# Side-chain changes in a minibinder against an SMAD/FHA domain protein

The target was an SMAD/FHA domain-containing protein from Pleosporales.

Target sequence: MRSSLVPRSNIILKYTEPAEARKPSPSRTWRLYTFKGDDILDVINLWERSVWLLGREEQVVDVVTPHPSCSGQHAALQFRYTMKEDDKKEECDSMQENDRPCVRLYLIDLDSANSTRLNEKRIESGRYVEIRHGDVIEFGGSKREYVIILPHS

Starting binder sequence: QSLLSEVLTALLSEYVEAKERGEPSPMSQEFASELFKLLRSLLRRERAGDEEEDEEEVEEFLRRMREEEPEAYEVFERLLERVERRRRRRQ

The two are predicted to dock like this:
């Protein structure tokens, strides 16, 4: 299956999925909730793709972040197969489709003009930062909060 | 993650899944928004390590749910029992 990042316009994408990109298990119901103040603006089922591009350029992104301070291609949420110190290779390589324990969610800032914050802290551009249940993402000067929820299975 | 935060997260997921399937929801959209505001607050406090203040706010929310959204409260109770049972098996 081709990456969902294939452009529908002549706009050149700033981001290409890494070799370890992997679609998560649909039983792991990662969701992205968009808030402005106390209002829920949108709910996105993240498990439906391996990658979600976020930014102001509606022609190429999967999640529109419309505030003028946001870059056209601001950041990406990327599911990746990664091995951690505590992981057991047999469990990570299991062909069981209903869990995929070593497919984890990451945030990467695409050298945005006004940065990305994770839980109120600016993240370094160009580096993957692991995302966990309850994390809150903000872009540039926008007051919108992007909240990651993963229910326990 | 605290017990109540986990159960409320599961309850929110039930609401979202019912809406996606076009099924009757156990609670109103207005109450679901209040649930998510509470959950967001709880998750922020857990990250900061300040869980003591959560008990009164959660108790008031649950009292309102029992009175105003009895079907949602029944789902909450079932989820609470399920989570408690799962946690005991890990001891």
């Amino acid at each position: 299956m081709r990456s969902s990042l294939v452009p529908r316009s002549n706009i050149i994408l700033k981001y290409t999925e890494p070799a370890e990109a992997r679609k998560p298990s649909p039983s792991r119901t990662w969701r992205l909730y968009t808030f402005k103040g106390d209002d829920i603006l949108d709910v996105i089922n993240l498990w439906e793709r391996s990658v979600w591009l976020l930014g102001r350029e509606e022609q190429v992104v999967d999640v529109v972040t419309p505030h003028p301070s946001c870059s056209g291609q601001h950041a990406a949420l990327q599911f990746r197969y990664t091995m951690k110190e505590d992981d057991k290779k047999e469990e990570c390589d299991s062909m069981q489709e209903n869990d995929r324990p070593c497919v984890r969610l990451y945030l990467i800032d695409l050298d945005s003009a006004n940065s990305t914050r994770l839980n109120e802290k600016r993240i370094e551009s160009g580096r993957y930062v692991e995302i966990r249940h309850g994390d809150v993402i903000e872009f540039g000067g926008s007051k919108r909060e992007y909240v990651i929820i993963l229910p326990h299975s | 993650q605290s017990l109540l935060s986990e159960v409320l997260t599961a309850l929110l997921s039930e609401y979202v899944e019912a809406k996606e399937r076009g099924e009757p929801s156990p609670m109103s959209q207005e109450f679901a928004s209040e649930l998510f505001k509470l959950l967001r607050s709880l998750l922020r406090r857990e990250r900061a390590g300040d869980e003591e203040e959560d008990e009164e706010e959660v108790e008031e929310f649950l009292r309102r749910m029992r009175e105003e959204e009895p079907e949602a409260y029944e789902v909450f109770e079932r989820l609470l029992e399920r989570v408690e049972r799962r946690r005991r098996r890990r001891q």

All structures and binding effects described here are computational predictions that only experiments could confirm.

## K37→Y and R47→Y

Binder K37 lay against target D38, while R47 hydrogen-bonded to target N119 and the G134 backbone. Replacing both with tyrosine was strongly disfavored by the calculation. Y37 still met D38, but Y47 found no stable partner. Losing arginine's hydrogen bonds probably hurt, though the changes were not tested separately.

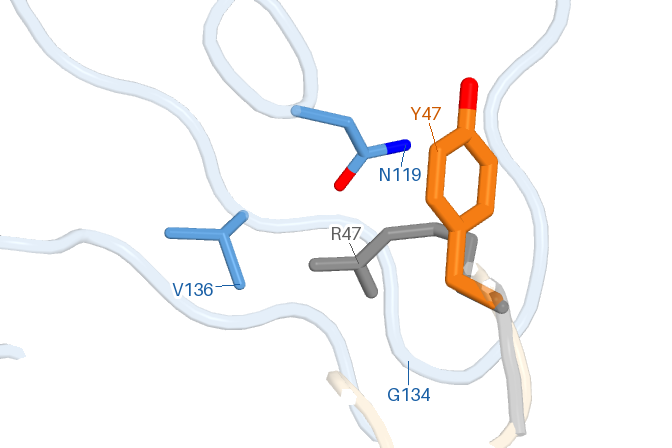
R47→Y near target N119, G134 and V136, with the old side chain gray, the new one orange and target residues blue. Dashes in these pictures mark polar contacts in a single prediction; the description keeps to bonds found in a majority of the models.

## T9→A

Binder T9, in helix 1, rested on target H133 and P151. The calculation heavily disfavored alanine here. A9 hardly reached either residue, and binder E20 lost its salt bridge to target R31, although binder R47 gained one to D135. Threonine's extra bulk probably helped seat the helix.

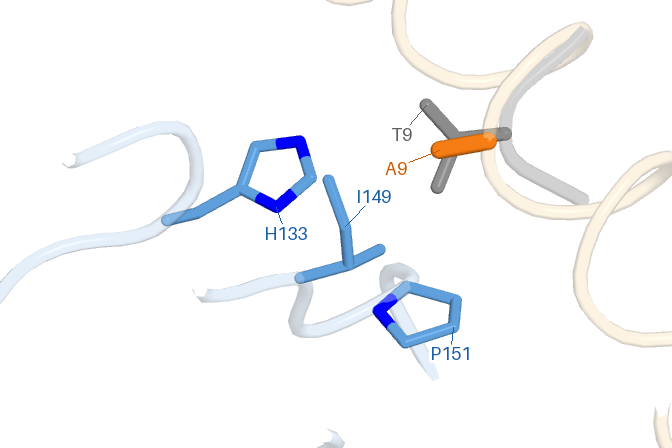
T9→A with target H133, I149 and P151.

## F36→M and L43→F

In helix 2, binder F36 contacted target Y33, F35 and I40, and L43 contacted H133 and G134. This mutant was favored and became the parent. M36 kept the same partners, while F43 also reached target I149. Fuller hydrophobic coverage may have helped, but neither change could be credited alone.

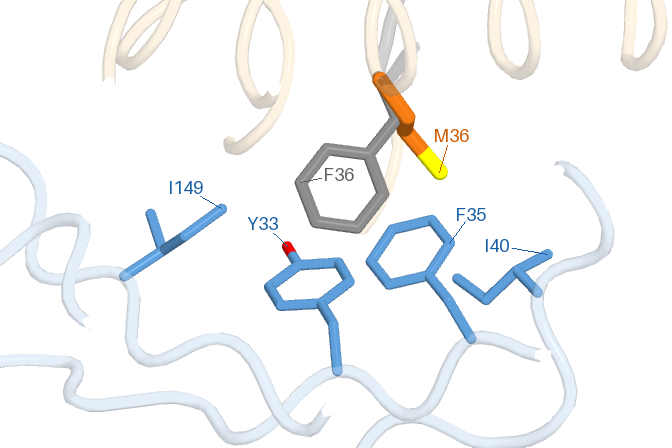
F36→M with target Y33, F35, I40 and I149.

## S13→W and R47→Y

Binder S13 sat against target P151, and R47 bonded to N119 and G134. The pair of changes was sharply disfavored. No reliable binding arrangement emerged, so contacts could not explain the result. Crowding by tryptophan and the loss of arginine's bonds were both plausible causes.

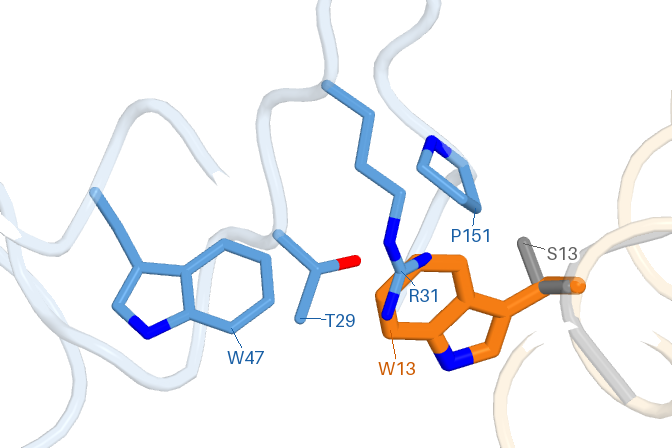
S13→W, overlaid on the parent's pose, with target T29, R31, W47 and P151.

## F43→L and V83→A

Binder F43 covered target H133, G134 and I149, whereas V83, in helix 4, had no lasting target contact. The calculation was indifferent to this mutant, and the parent stayed. L43 gave up I149 and A83 remained unengaged, suggesting that the ring's extra reach was dispensable.

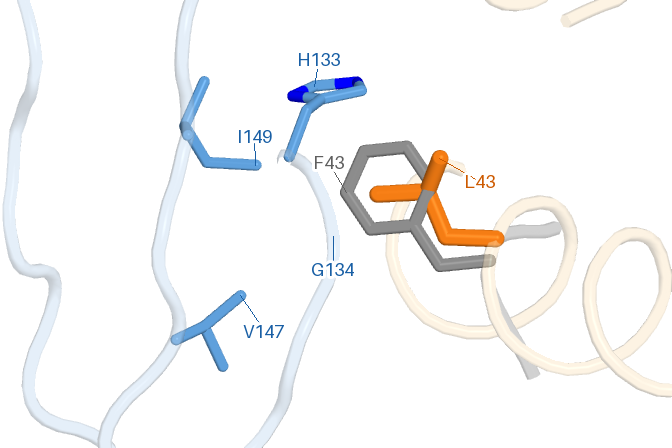
F43→L with target H133, G134, V147 and I149.

## E20→Y

Binder E20 formed a salt bridge with target R31 and a hydrogen bond with N45. Tyrosine was disfavored. It only grazed target N45 and E48, and new contacts from binder M36 and R86 did not compensate. A neutral ring seemed a poor substitute for a carboxylate beside arginine.

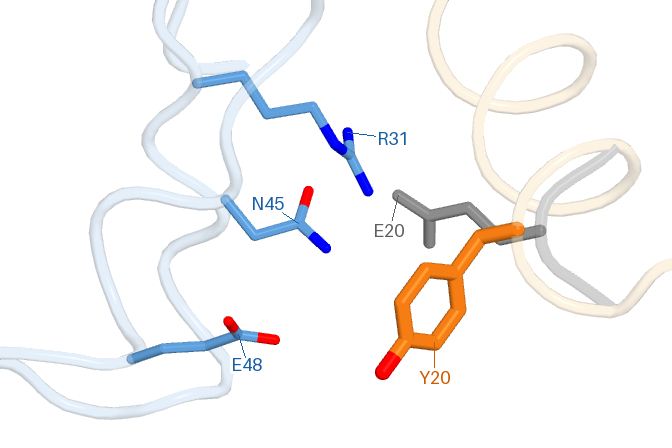
E20→Y with target R31, N45 and E48.

## S13→T and S33→N

Binder S13 touched target P151, while S33, in helix 2, had no steady partner. The calculation favored the mutant, and both changes were carried forward. T13 stayed on P151, and N33 hydrogen-bonded to target D39 and the I40 backbone. Binder M36 shifted from target I40 toward V147 and I149. The amide's bonds to this strand offered a likely explanation, although threonine may also have contributed.

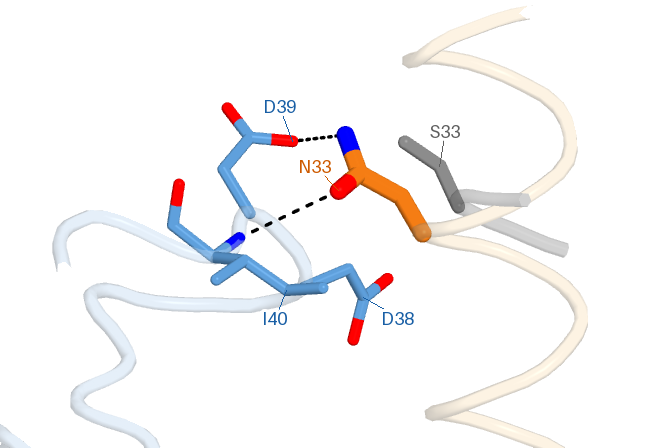
S33→N with target D38, D39 and I40.

## E17→W and N33→R

Binder E17 paired with target R31, and N33 bonded to D39 and I40. These changes were strongly disfavored. W17 merely brushed target V43, while R33 formed a salt bridge with D39 but lost the backbone bond. Binder T9 also lost its packing, and E20 its bond to target N45. The new charge pair apparently could not offset a loosened helix 1.

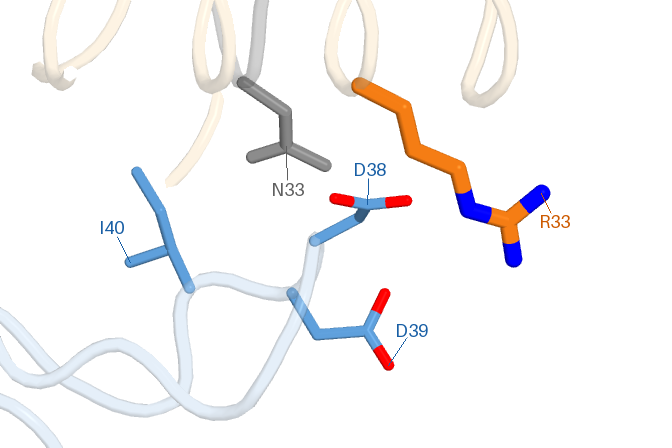
N33→R with target D38, D39 and I40.

## F43→Y

Binder F43 lay over target H133, G134 and I149. Adding a hydroxyl was neither favored nor disfavored, so phenylalanine remained. Y43 kept the same partners, though binder T9 lost touch with H133. The site seemed to accommodate the hydroxyl without rewarding it.

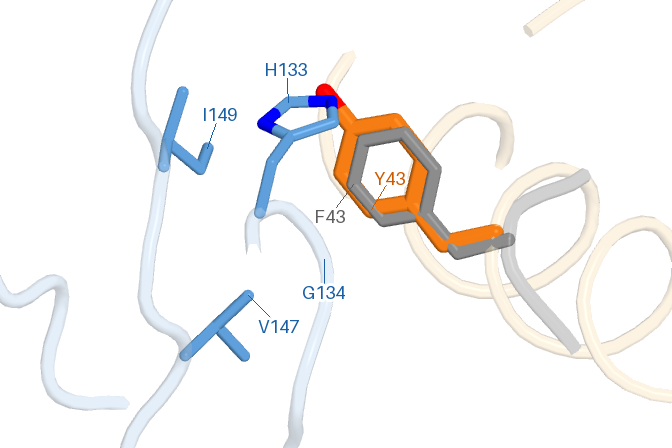
F43→Y with target H133, G134, V147 and I149.

## Q29→Y and F43→N

Binder Q29 scarcely met target I40, while F43 spanned H133, G134 and I149. The calculation disfavored this mutant by a wide margin. Y29 gained a hydrogen bond to the I40 backbone, but N43 retained only G134. Since leucine and tyrosine had been tolerated at 43, lost hydrophobic cover was the likelier cause.

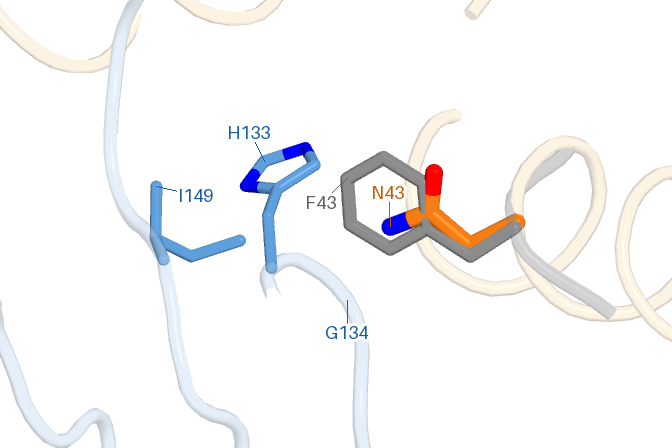
F43→N with target H133, G134 and I149.

## R90→G

Near the binder's C-terminus, R90 hydrogen-bonded to target H152. Glycine made little difference to the calculation and was not kept. G90 had no persistent contact, suggesting that this peripheral bond contributed little.

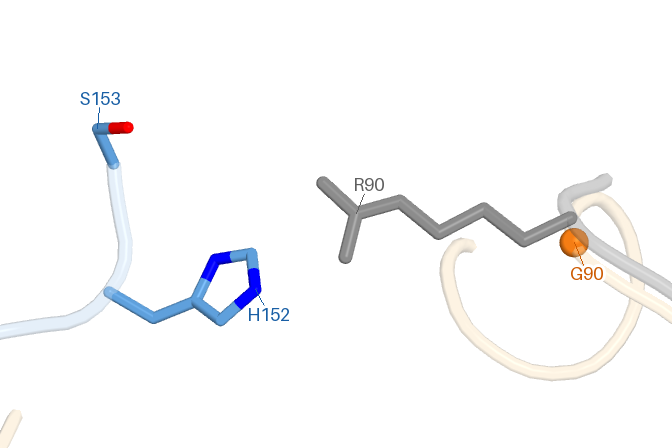
R90→G with target H152 and S153.

## R40→L

Binder R40 leaned on target F35 and V147 and formed a salt bridge with E145. Leucine was favored, giving a new parent. L40 kept the nonpolar contacts without the bridge. Elsewhere, binder V16 reached target V43, M36 traded V147 for I40, and R44 paired with E120. A compact hydrophobe probably suited this greasy strand surface better than a charged group that is costly to shield from water.

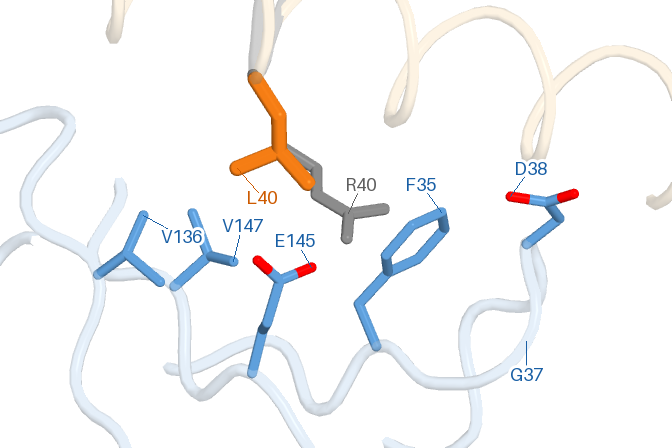
R40→L with target F35, G37, D38, V136, E145 and V147.

## E20→M and N33→I

Binder E20 bonded to target R31 and N45, and N33 to D39 and the I40 backbone. Making both nonpolar was disfavored by the calculation. M20 settled against target V43 and N45, and I33 against F35, D38 and D39. This packing apparently did not repay the lost polar bonds, though each change's share was unknown.

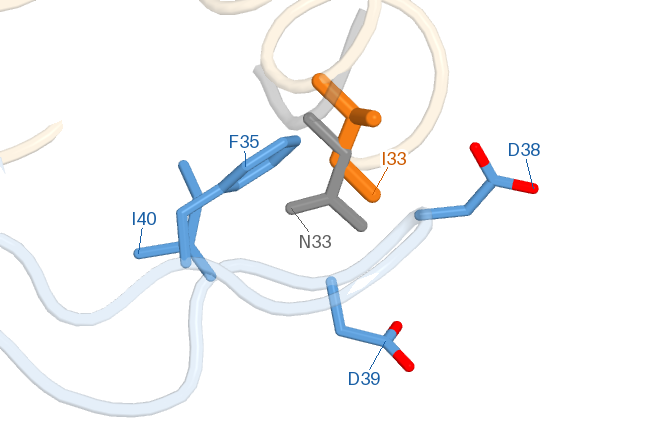
N33→I with target F35, D38, D39 and I40.

## M36→F and R90→Q

Binder M36 nestled among target Y33, F35, I40 and I149, while R90 had no stable contact in this parent. The outcome was essentially neutral, and neither change was retained. F36 exchanged I149 for V147, and Q90 skimmed target H152. Either large hydrophobe seemed adequate at 36.

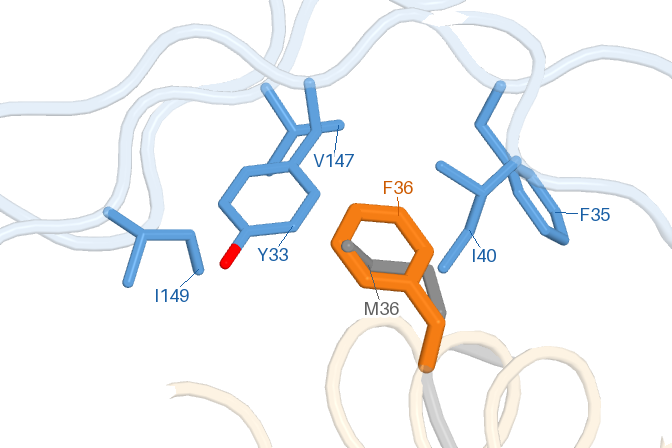
M36→F with target Y33, F35, I40, V147 and I149.

## T13→F and L40→K

Binder T13 touched target P151, and L40 covered F35 and V147. The mutant was heavily disfavored. F13 spread across target R31, Y33, I149 and P151, but binder T9 lost P151, and V16 and E20 lost R31. K40 paired with target E145 and left F35. The ring may have displaced helix 1, and lysine may have weakened the hydrophobic patch.

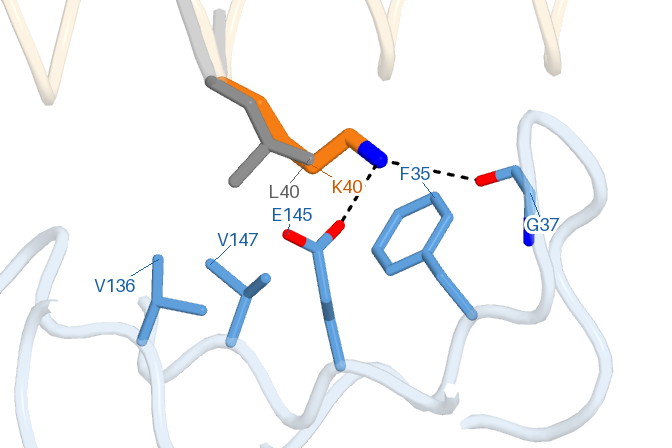
L40→K with target F35, G37, V136, E145 and V147.

## E20→D and L40→W

Binder E20 engaged target R31 and N45, while L40 rested on F35 and V147. The calculation strongly disfavored this combination. D20 kept the charge but seemed too short to bond with either partner. W40 contacted target F35, V136 and E145 but left V147, perhaps being too bulky. Either change could have caused the decline.

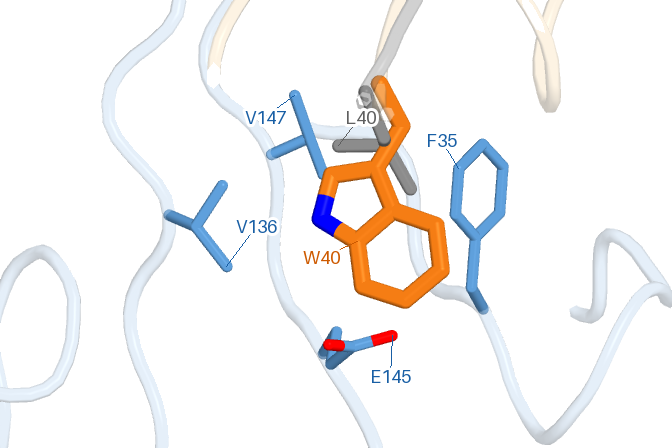
L40→W with target F35, V136, E145 and V147.

## A32→Y

Binder A32, in helix 2, lay just within reach of target I40. Tyrosine was no more or less favored, and the parent stood. Y32 packed against I40, binder L12 gained target I149, and M36 gained V147. Why the added contacts brought no benefit was unclear.

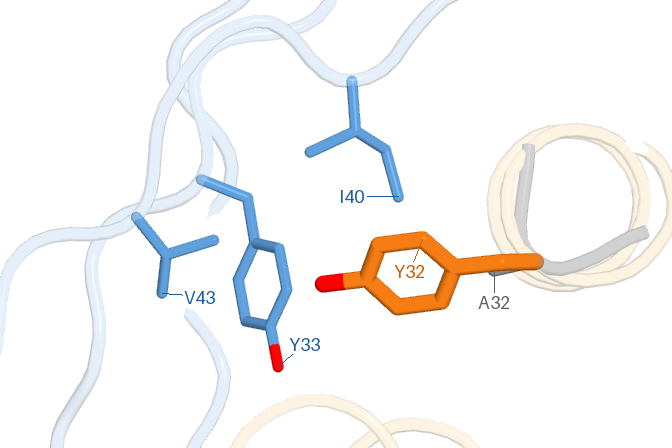
A32→Y with target Y33, I40 and V43.

## T13→Q and R86→L

Binder T13 contacted target P151, and R86, in helix 4, packed against and hydrogen-bonded to H152. The calculation rated this mutant about level with the parent, which was kept. Q13 held P151 and added a hydrogen bond to target T29, while L86 only grazed S153. Binder V16 lost target V43, and R44 lost E120. Gains and losses may have cancelled.

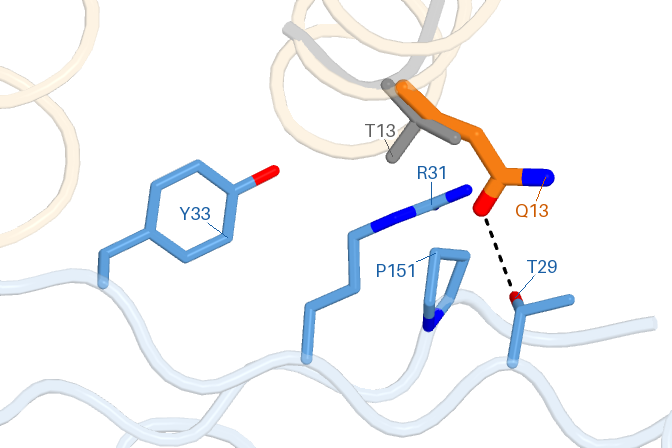
T13→Q with target T29, R31, Y33 and P151.

## What the predictions favored

The best design carried S13→T, S33→N, F36→M, R40→L and L43→F. It was strongly favored over the starting binder, and its interface was modelled with confidence.

Final binder sequence: QSLLSEVLTALLTEYVEAKERGEPSPMSQEFANELMKLLLSLFRRERAGDEEEDEEEVEEFLRRMREEEPEAYEVFERLLERVERRRRRRQ

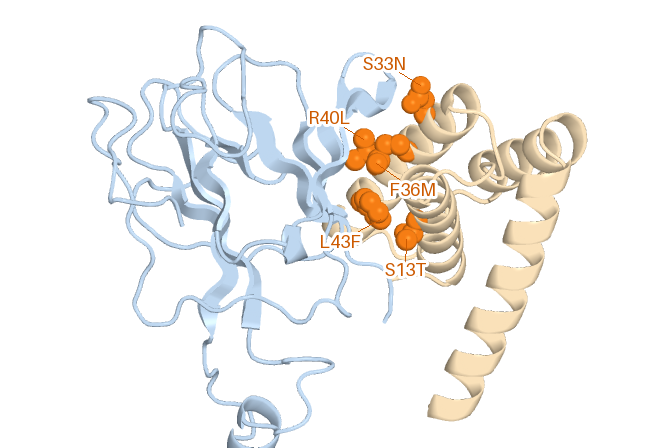
The final complex, with the target pale blue, the binder pale orange and side chains that differ from the start as orange spheres.

The predictions favored a hydrophobic center on the target's strands. Binder L12 and V16 covered target Y33, while helix 2 supplied methionine or phenylalanine at 36, leucine at 40 over target F35 and V147, and phenylalanine, tyrosine or leucine at 43 over H133 and G134. Binder position 9 needed threonine's bulk rather than alanine against target H133 and P151.

Around this center, the favored designs placed polar groups of suitable reach: binder E17 and E20 at target R31, N33 at D39 and the I40 backbone, and R47 at N119 and G134. Binder positions 32 and 90 were more forgiving.

The predictions argued against replacing those polar anchors, and against large aromatics at binder 13, lysine or tryptophan at 40, and asparagine at 43, although most of these were tested only in pairs. Extra contacts were no guarantee of better predicted binding, especially when they displaced existing ones.